Nanobody edits against a polymerase nucleotidyl transferase domain

The target was a bacterial polymerase nucleotidyl transferase domain-containing protein: MHPEILRHRDAIAALCRRFGVTRLEVFGSAARGDDFDPARSDVDLLVEFEPGSQRDFAALVEFEEALETVFGRKVDVLERHVLMASHNYIRRRSILADARPFYTETRHAA

The starting nanobody, numbered sequentially along its chain like the target: EVQLVESGGGLVQPGGSLRLSCAASGSISRRGMMAWYRQAPGKGRELVAGIFGDGSTNYADSVKGRFTISRDNAKNTLYLQMNSLRPEDTAVYYCAFIYFSKWLGPVYEYWGQGTLVTVSS

Structure prediction before any mutation:
Amino acid sequence: MHPEILRHRDAIAALCRRFGVTRLEVFGSAARGDDFDPARSDVDLLVEFEPGSQRDFAALVEFEEALETVFGRKVDVLERHVLMASHNYIRRRSILADARPFYTETRHAA
Amino acid sequence: EVQLVESGGGLVQPGGSLRLSCAASGSISRRGMMAWYRQAPGKGRELVAGIFGDGSTNYADSVKGRFTISRDNAKNTLYLQMNSLRPEDTAVYYCAFIYFSKWLGPVYEYWGQGTLVTVSS
């Protein structure tokens, strides 16, 4: 995982707790670290929210905007349940193969 | 949640004009498209015009030069100006907001109830 992404770990963890995120993963070039441009590349994120938490579109938009503020760059967020429901099994398999853990809620993991 | 309410449909003679409005409530992302779709009897729903958060627009070939999509961000309202109407424009017109994943295409879709446009002599 690219160091430019890793340096934000604590700030992102605070956002995840505030928004009820149980799992956040990085995928794409930021996760592989091989073609990521620290000046320009977007950050691709796979997110899972706590069951029963606010899941409306407004909350998703607010979370994306907060992430962009912390990372200082464009962020593309994909919900895990949306990915798992997709019929594009090739794209789904590729994304899941690249995904690297970045935040996991401690109580959820226990 | 996003709610969309269309108005402005009605009966008009060929060559006439109508202006459709769509009032949106709830949060709308600039990373999506607001759009007008239409569905004629016995046919599938088709895109008429869309406008993205950056202001770029997209039109079906059948309506280019006759229809204009526009958006008033202060009122959170989408418009479709329809000029030089033809009988084949007869359809139920739907307002939509569609959020696109760069990996999966459309992933969140919100639709209005529709407003009927009839073009008939």
């Amino acid at each position: 995982m690219h160091p430019e992404i890793l340096r934000h770990r604590d700030a992102i963890a605070a956002l995840c707790r505030r928004f009820g995120v149980t799992r956040l993963e990085v995928f794409g070039s930021a996760a592989r670290g091989d073609d990521f441009d620290p000046a320009r590349s977007d950050v691709d994120l796979l997110v899972e929210f706590e069951p029963g938490s606010q899941r409306d579109f407004a909350a998703l938009v607010e979370f994306e905007e907060a992430l962009e503020t912390v990372f200082g760059r464009k962020v593309d967020v994909l919900e895990r349940h949306v990915l798992m429901a997709s019929h594009n099994y090739i794209r789904r398999r590729s994304i899941l193969a690249d995904a690297r853990p970045f935040y996991t809620e401690t109580r959820h993991a226990a | 949640e996003v709610q969309l309410v269309e108005s402005g449909g009605g009966l008009v003679q060929p060559g006439g004009s109508l202006r459709l409005s769509c009032a949106a409530s709830g949060s709308i992302s600039r990373r999506g498209m607001m759009a007008w779709y239409r569905q004629a009897p016995g046919k599938g729903r088709e895109l008429v015009a869309g406008i993205f958060g950056d202001g770029s627009t997209n039109y079906a070939d059948s309506v280019k030069g006759r229809f204009t999509i526009s958006r008033d961000n202060a009122k959170n309202t989408l418009y479709l100006q329809m000029n030089s109407l033809r009988p084949e424009d007869t359809a139920v017109y739907y307002c939509a907001f569609i959020y696109f994943s760069k990996w999966l295409g459309p992933v969140y879709e919100y639709w209005g109830q529709g407003t009927l446009v009839t073009v008939s002599s």

All structures and changes in binding described here were computed, and none was measured in the lab.

1. Y99N+K102R was expected to weaken the complex with the target greatly. In the starting design, Y99 in the binder's CDR3 lay against target F57 and hydrogen-bonded to target E64, while binder K102 formed salt bridges with target D42, D44 and D76. The mutant could not be placed reliably, so its contacts were unknown. Arginine kept the positive charge, whereas asparagine gave up an aromatic ring and its reach, making Y99N the likelier cause, though neither edit was isolated. The starting design remained the incumbent.

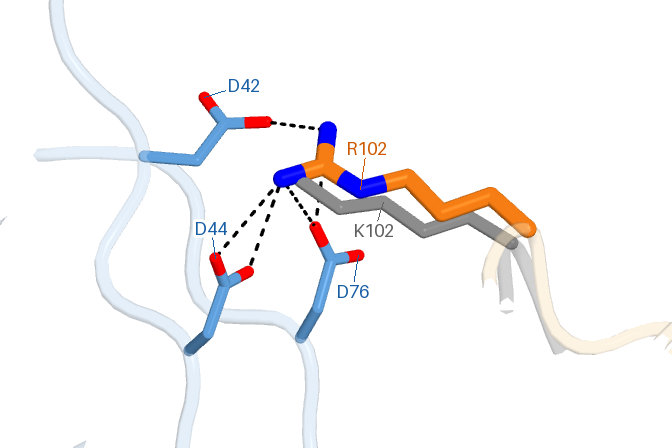
K102R beside target D42, D44 and D76, with the old side chain in gray, the new one in orange and target residues in blue. Each close-up shows one of several predicted models, with close polar atoms joined by dashes; the description keeps to bonds found in a majority of the models.

2. The modelled interaction of the I28S+Y108R mutant lost strength against the incumbent. Y108 in CDR3 had covered target F57, L60 and V82 and hydrogen-bonded to target E79. Arginine made a salt bridge to E79 and reached the backbone of target R55, but abandoned the hydrophobic contacts, probably a poor exchange. In CDR1, I28 had no consistent contact and serine only grazed the target, while nearby binder R31 lost its bonds to target E68 and V75. Both edits were dropped.

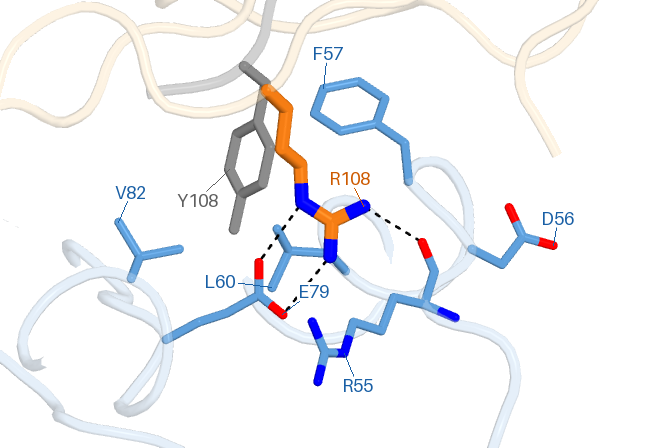
Y108R among target R55, F57, L60, E79 and V82.

3. Predicted affinity after W103Y+Y110W stood above that of the incumbent. W103 in CDR3 had touched target F27, D44, D76, L78, R91 and I95. The smaller tyrosine let go of D76 and L78 but added hydrogen bonds to D44 and, through its own backbone, to R91. Binder position 110, also in CDR3, still rested on target F57, now with a larger ring system. Either change could have helped, and together they outweighed the loss of binder K102's salt bridges to target D42 and D76. The mutant became the incumbent.

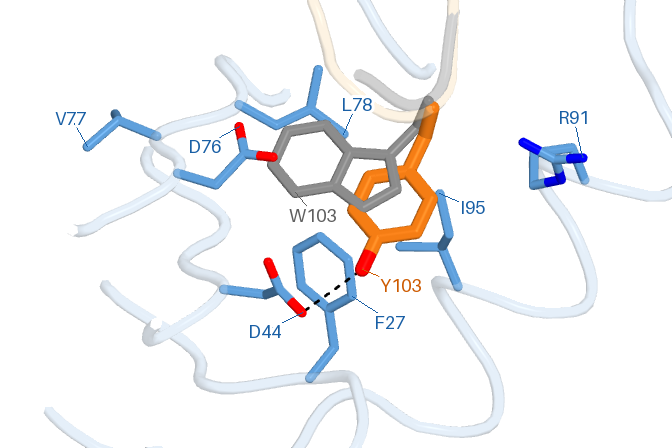
W103Y among target F27, D44, D76, L78, R91 and I95.

4. R31H+S101Q appeared to leave predicted affinity for the target higher. In the incumbent's model, R31 in CDR1 formed salt bridges with target E64 and D76. Histidine gave these up, but stayed against D76 and hydrogen-bonded to the backbone of target V75. In CDR3, S101 had only brushed target L78, whereas the longer glutamine lay along L78 and E79 and bonded to both the backbone and side chain of E79. That new hold on a target strand was a plausible source of the gain, though not isolated. Binder K102 also regained target D76, while binder Y103 lost target D44. Both edits were carried forward.

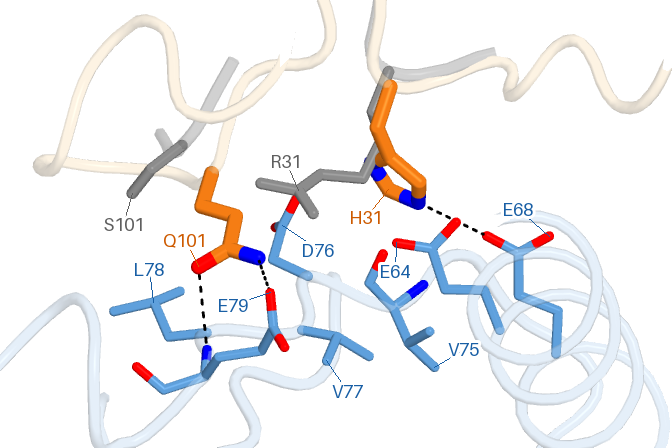
R31H and S101Q with target E64, V75, D76, L78 and E79.

5. Y103G+Y108N was expected to weaken the complex. Both edits removed CDR3 rings. Glycine kept none of Y103's contacts with target F27, R91 and I95, and asparagine at 108 only skimmed target F57 and lost the hydrogen bond to target E79. A few contacts appeared elsewhere, including a salt bridge from binder R30 to target D76, but apparently did not make up for the lost packing. The incumbent was kept.

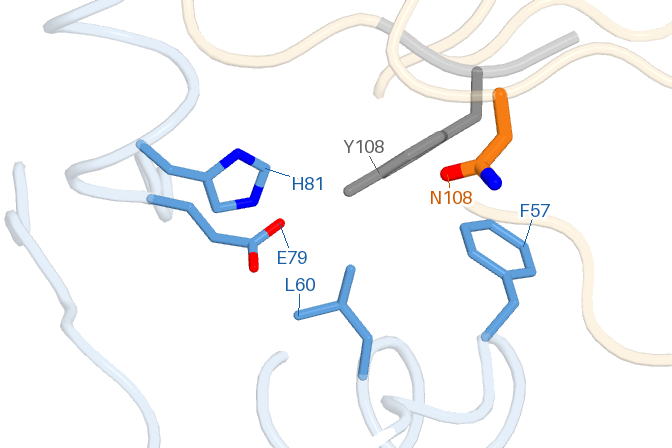
Y108N near target F57, L60, E79 and H81.

6. The computed interaction of the R30H+M34L mutant gained strength over the incumbent. R30 in CDR1 had formed a salt bridge with target E68 and bonded to the backbone of target V75, but it also pressed against the positively charged target K74. Histidine kept only a hydrogen bond to E68, and binder H31 now lay against K74. Relief of charge repulsion may have helped. Position 34, also in CDR1, had no lasting target contact as methionine or leucine, so any contribution from it was presumably indirect. This mutant became the incumbent.

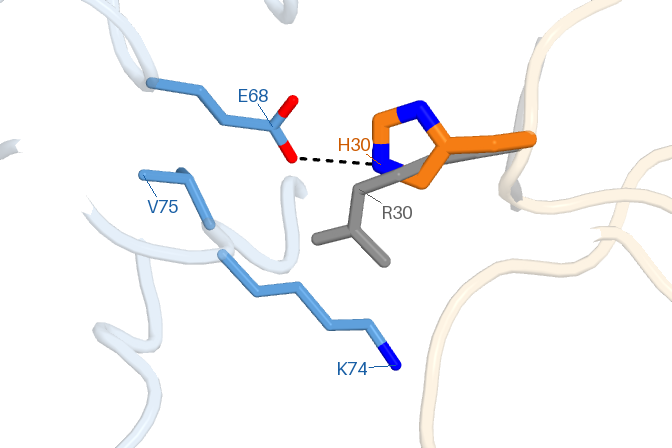
R30H beside target E68, K74 and V75.

7. Predicted affinity after S27T+Y108W stood far below that of the incumbent. Threonine at binder position 27, in CDR1, retained serine's contacts with target F57, A58 and V61 on a helix. Tryptophan at 108 still touched F57 but lost both the packing and the hydrogen bond with target E79. This suggested that a ring alone was insufficient and that the tyrosine hydroxyl mattered, although a cost from threonine could not be excluded. Neither edit was kept.

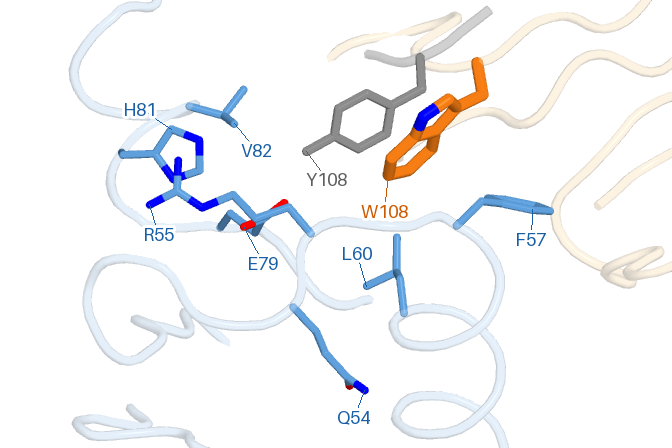
Y108W among target F57, L60, E79, H81 and V82.

8. S27A+W110G seemed to leave computed affinity much lower. Alanine kept the same target partners as binder S27, but glycine removed the side chain that binder W110 had laid on target F57. Other CDR3 contacts went too: Y99 with target L60, K102's salt bridge to target D76 and Y108's hydrogen bond to target E79. The ring at 110 may therefore have steadied the loop as well as covering F57. The incumbent stood.

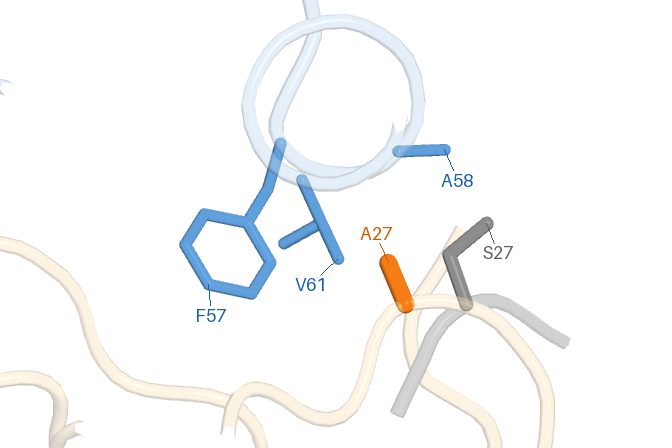
S27A against target F57, A58 and V61.

9. S27R+Y108D was expected to weaken the complex severely. Arginine at binder position 27 left target F57, kept target A58 and V61, and reached along the helix to touch E62 and form a salt bridge with E65. Aspartate at binder position 108 made no stable contact, having replaced a ring with a short acid that the acidic target E79 would tend to repel. Both positions thus released F57, which the new salt bridge apparently could not offset. The edits were discarded.

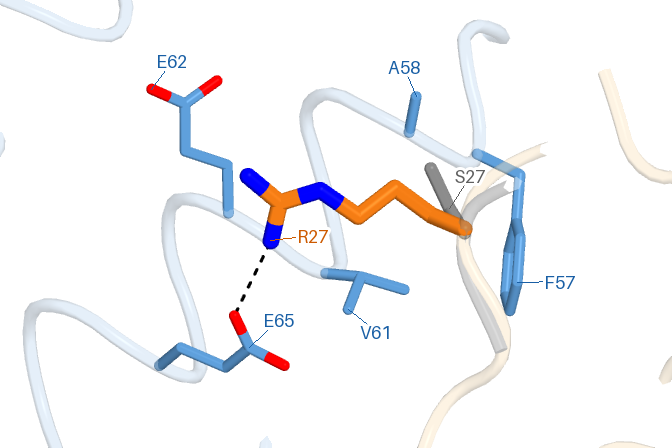
S27R with target F57, A58, V61, E62 and E65.

10. The predicted interaction of the H31F+Y99H mutant was far weaker than the incumbent's. Binder H31 had touched target E64 and K74 and hydrogen-bonded to target E68 and the V75 backbone, bonds that a phenylalanine side chain cannot make. Binder Y99 had spanned target F57, L60 and E64, and histidine was shorter and less hydrophobic. No dependable binding arrangement emerged, so these explanations rested on the old contacts alone. The incumbent was retained.

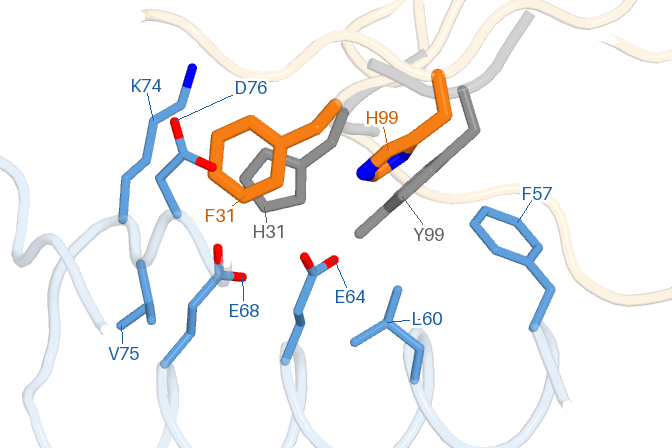
H31F and Y99H with target F57, L60, E64, E68, K74 and V75.

11. Modelled affinity after H31R+W110Y stood below that of the incumbent. Both edits restored starting residues. Binder R31 formed salt bridges with target E64 and E68 and kept the bond to the V75 backbone, but lost histidine's contact with target K74. Binder Y110 still rested on target F57, with a smaller ring. The contacts did not clearly explain the decline, but extra salt bridges were evidently no guarantee of a better prediction. H31 and W110 stayed.

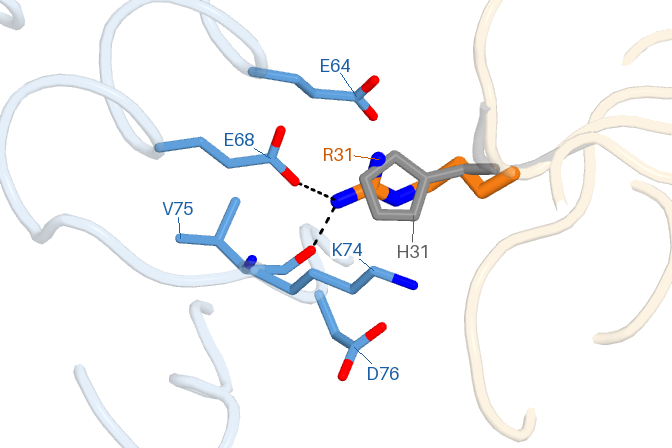
H31R among target E64, E68, K74, V75 and D76.

12. S27D+H30Y appeared to leave predicted affinity lower. In CDR1, aspartate at 27 held only target A58 and lost F57 and V61, consistent with a negative charge suiting that hydrophobic surface poorly. Tyrosine at 30 exchanged the hydrogen bond to target E68 for contact with target K74, which binder H31 no longer touched. Either edit could have been responsible, and both were dropped.

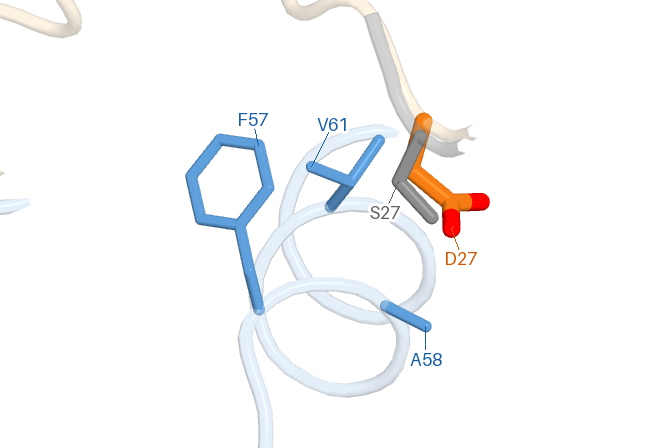
S27D beside target F57, A58 and V61.

13. S27N+Y103P was expected to leave the complex about as strong as before. Asparagine at binder position 27 kept target F57, A58 and V61. Proline at 103 kept target F27, R91 and I95, as glycine had not, suggesting that this site needed some nonpolar bulk but not necessarily an aromatic ring. Binder K102 lost its salt bridges to target D44 and D76 and came near the like-charged target K74, while binder H31 gained a hydrogen bond to D76. Gains and losses may have cancelled, and the incumbent was kept.

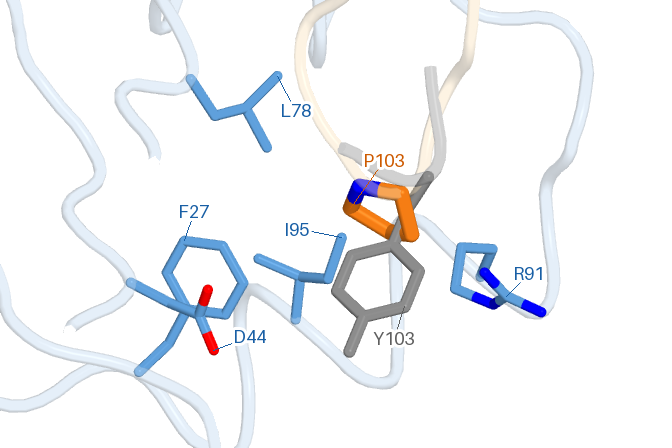
Y103P among target F27, D44, L78, R91 and I95.

14. The computed interaction of the K102R+L104V mutant roughly kept the strength of the incumbent. In CDR3, arginine at 102 held the salt bridge to target D76 and switched its other partner from D44 to D42. The shorter valine at 104 kept target L78 and V82 but lost L83. Both conservative edits seemed tolerated, which strengthened the suspicion that Y99N had caused the first mutant's decline. Neither was carried forward.

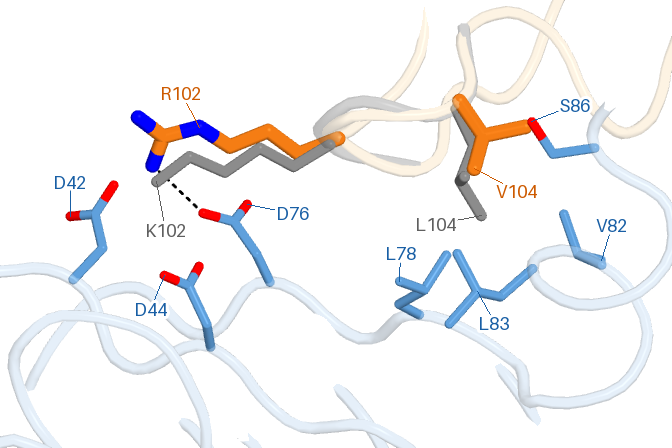
K102R and L104V with target D42, D44, D76, L78, V82 and L83.

15. Predicted affinity after Y99F+Y108E stood far below that of the incumbent. Phenylalanine kept the ring at binder position 99 but lacked the hydroxyl that had bonded to target E64. Glutamate at binder position 108 removed a ring from target F57 and put a negative charge where tyrosine had bonded to target E79. The mutant's placement was too uncertain to yield contacts, and the cost of the hydroxyl alone remained unknown. The incumbent stood.

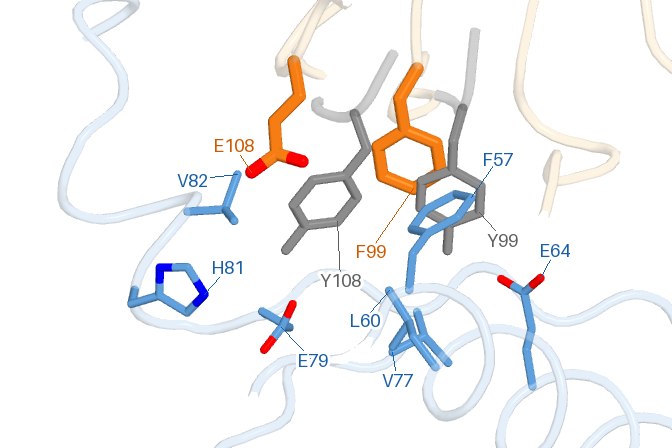
Y99F and Y108E with target F57, L60, E64, E79 and V82.

16. S27F+Y108I seemed to leave modelled affinity much lower. Phenylalanine at binder position 27 may have been too bulky where serine had fitted against target F57, A58 and V61. Isoleucine at 108 was hydrophobic, but offered neither a ring for F57 nor a hydroxyl for target E79. With no trustworthy model of this complex, both reasons were inferences from the old contacts. Neither edit was adopted.

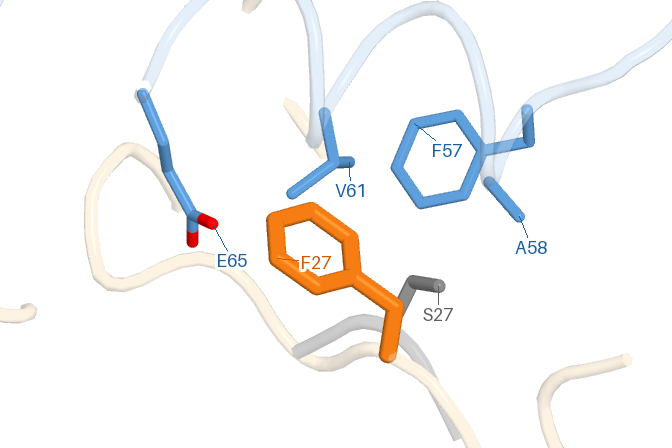
S27F laid onto the incumbent's pose, beside target F57, A58, V61 and E65.

The best design was the sixth mutant, carrying R30H+H31 in CDR1 and differing from the start by R30H+R31H+M34L+S101Q+W103Y+Y110W. Its interface was modelled confidently, and it was predicted to bind far better than the starting nanobody.

Its sequence was: EVQLVESGGGLVQPGGSLRLSCAASGSISHHGMLAWYRQAPGKGRELVAGIFGDGSTNYADSVKGRFTISRDNAKNTLYLQMNSLRPEDTAVYYCAFIYFQKYLGPVYEWWGQGTLVTVSS

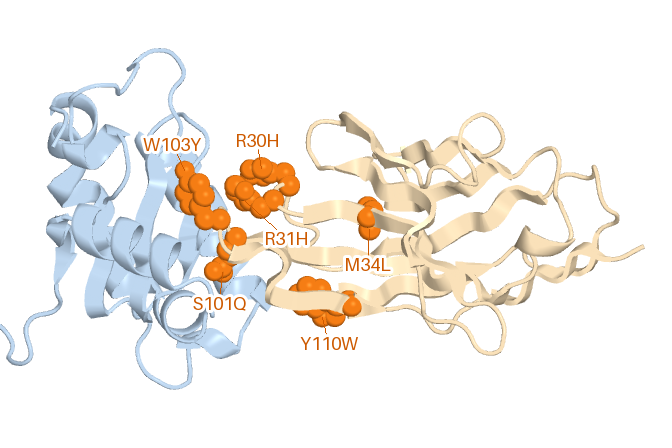
The whole final complex, with the target in pale blue, the binder in pale orange and the side chains that differ from the start as orange spheres.

The predictions favored a binder that surrounded target F57 with aromatic rings, supplied here by F97, Y99, Y108 and W110. Binder Y99 and Y108 each combined that packing with a hydrogen bond to a target glutamate, E64 and E79 respectively. Every mutant replacing either tyrosine was predicted to bind worse, though each carried another edit too. Binder position 27 appeared to suit a small or modest uncharged side chain against target F57, A58 and V61.

Near target E64, E68 and K74, the favored design had histidines at binder positions 30 and 31, able to hydrogen-bond without arginine's fixed charge. It also used glutamine at 101 to engage target L78 and E79. The predictions accepted lysine or arginine at 102 facing the target's aspartates, tyrosine or proline at 103 against target F27, R91 and I95, and leucine or valine at 104 against target L78 and V82. They argued against glycine at 103 or 110, acids at 27 or 108, and trading packing on target F57 for a salt bridge.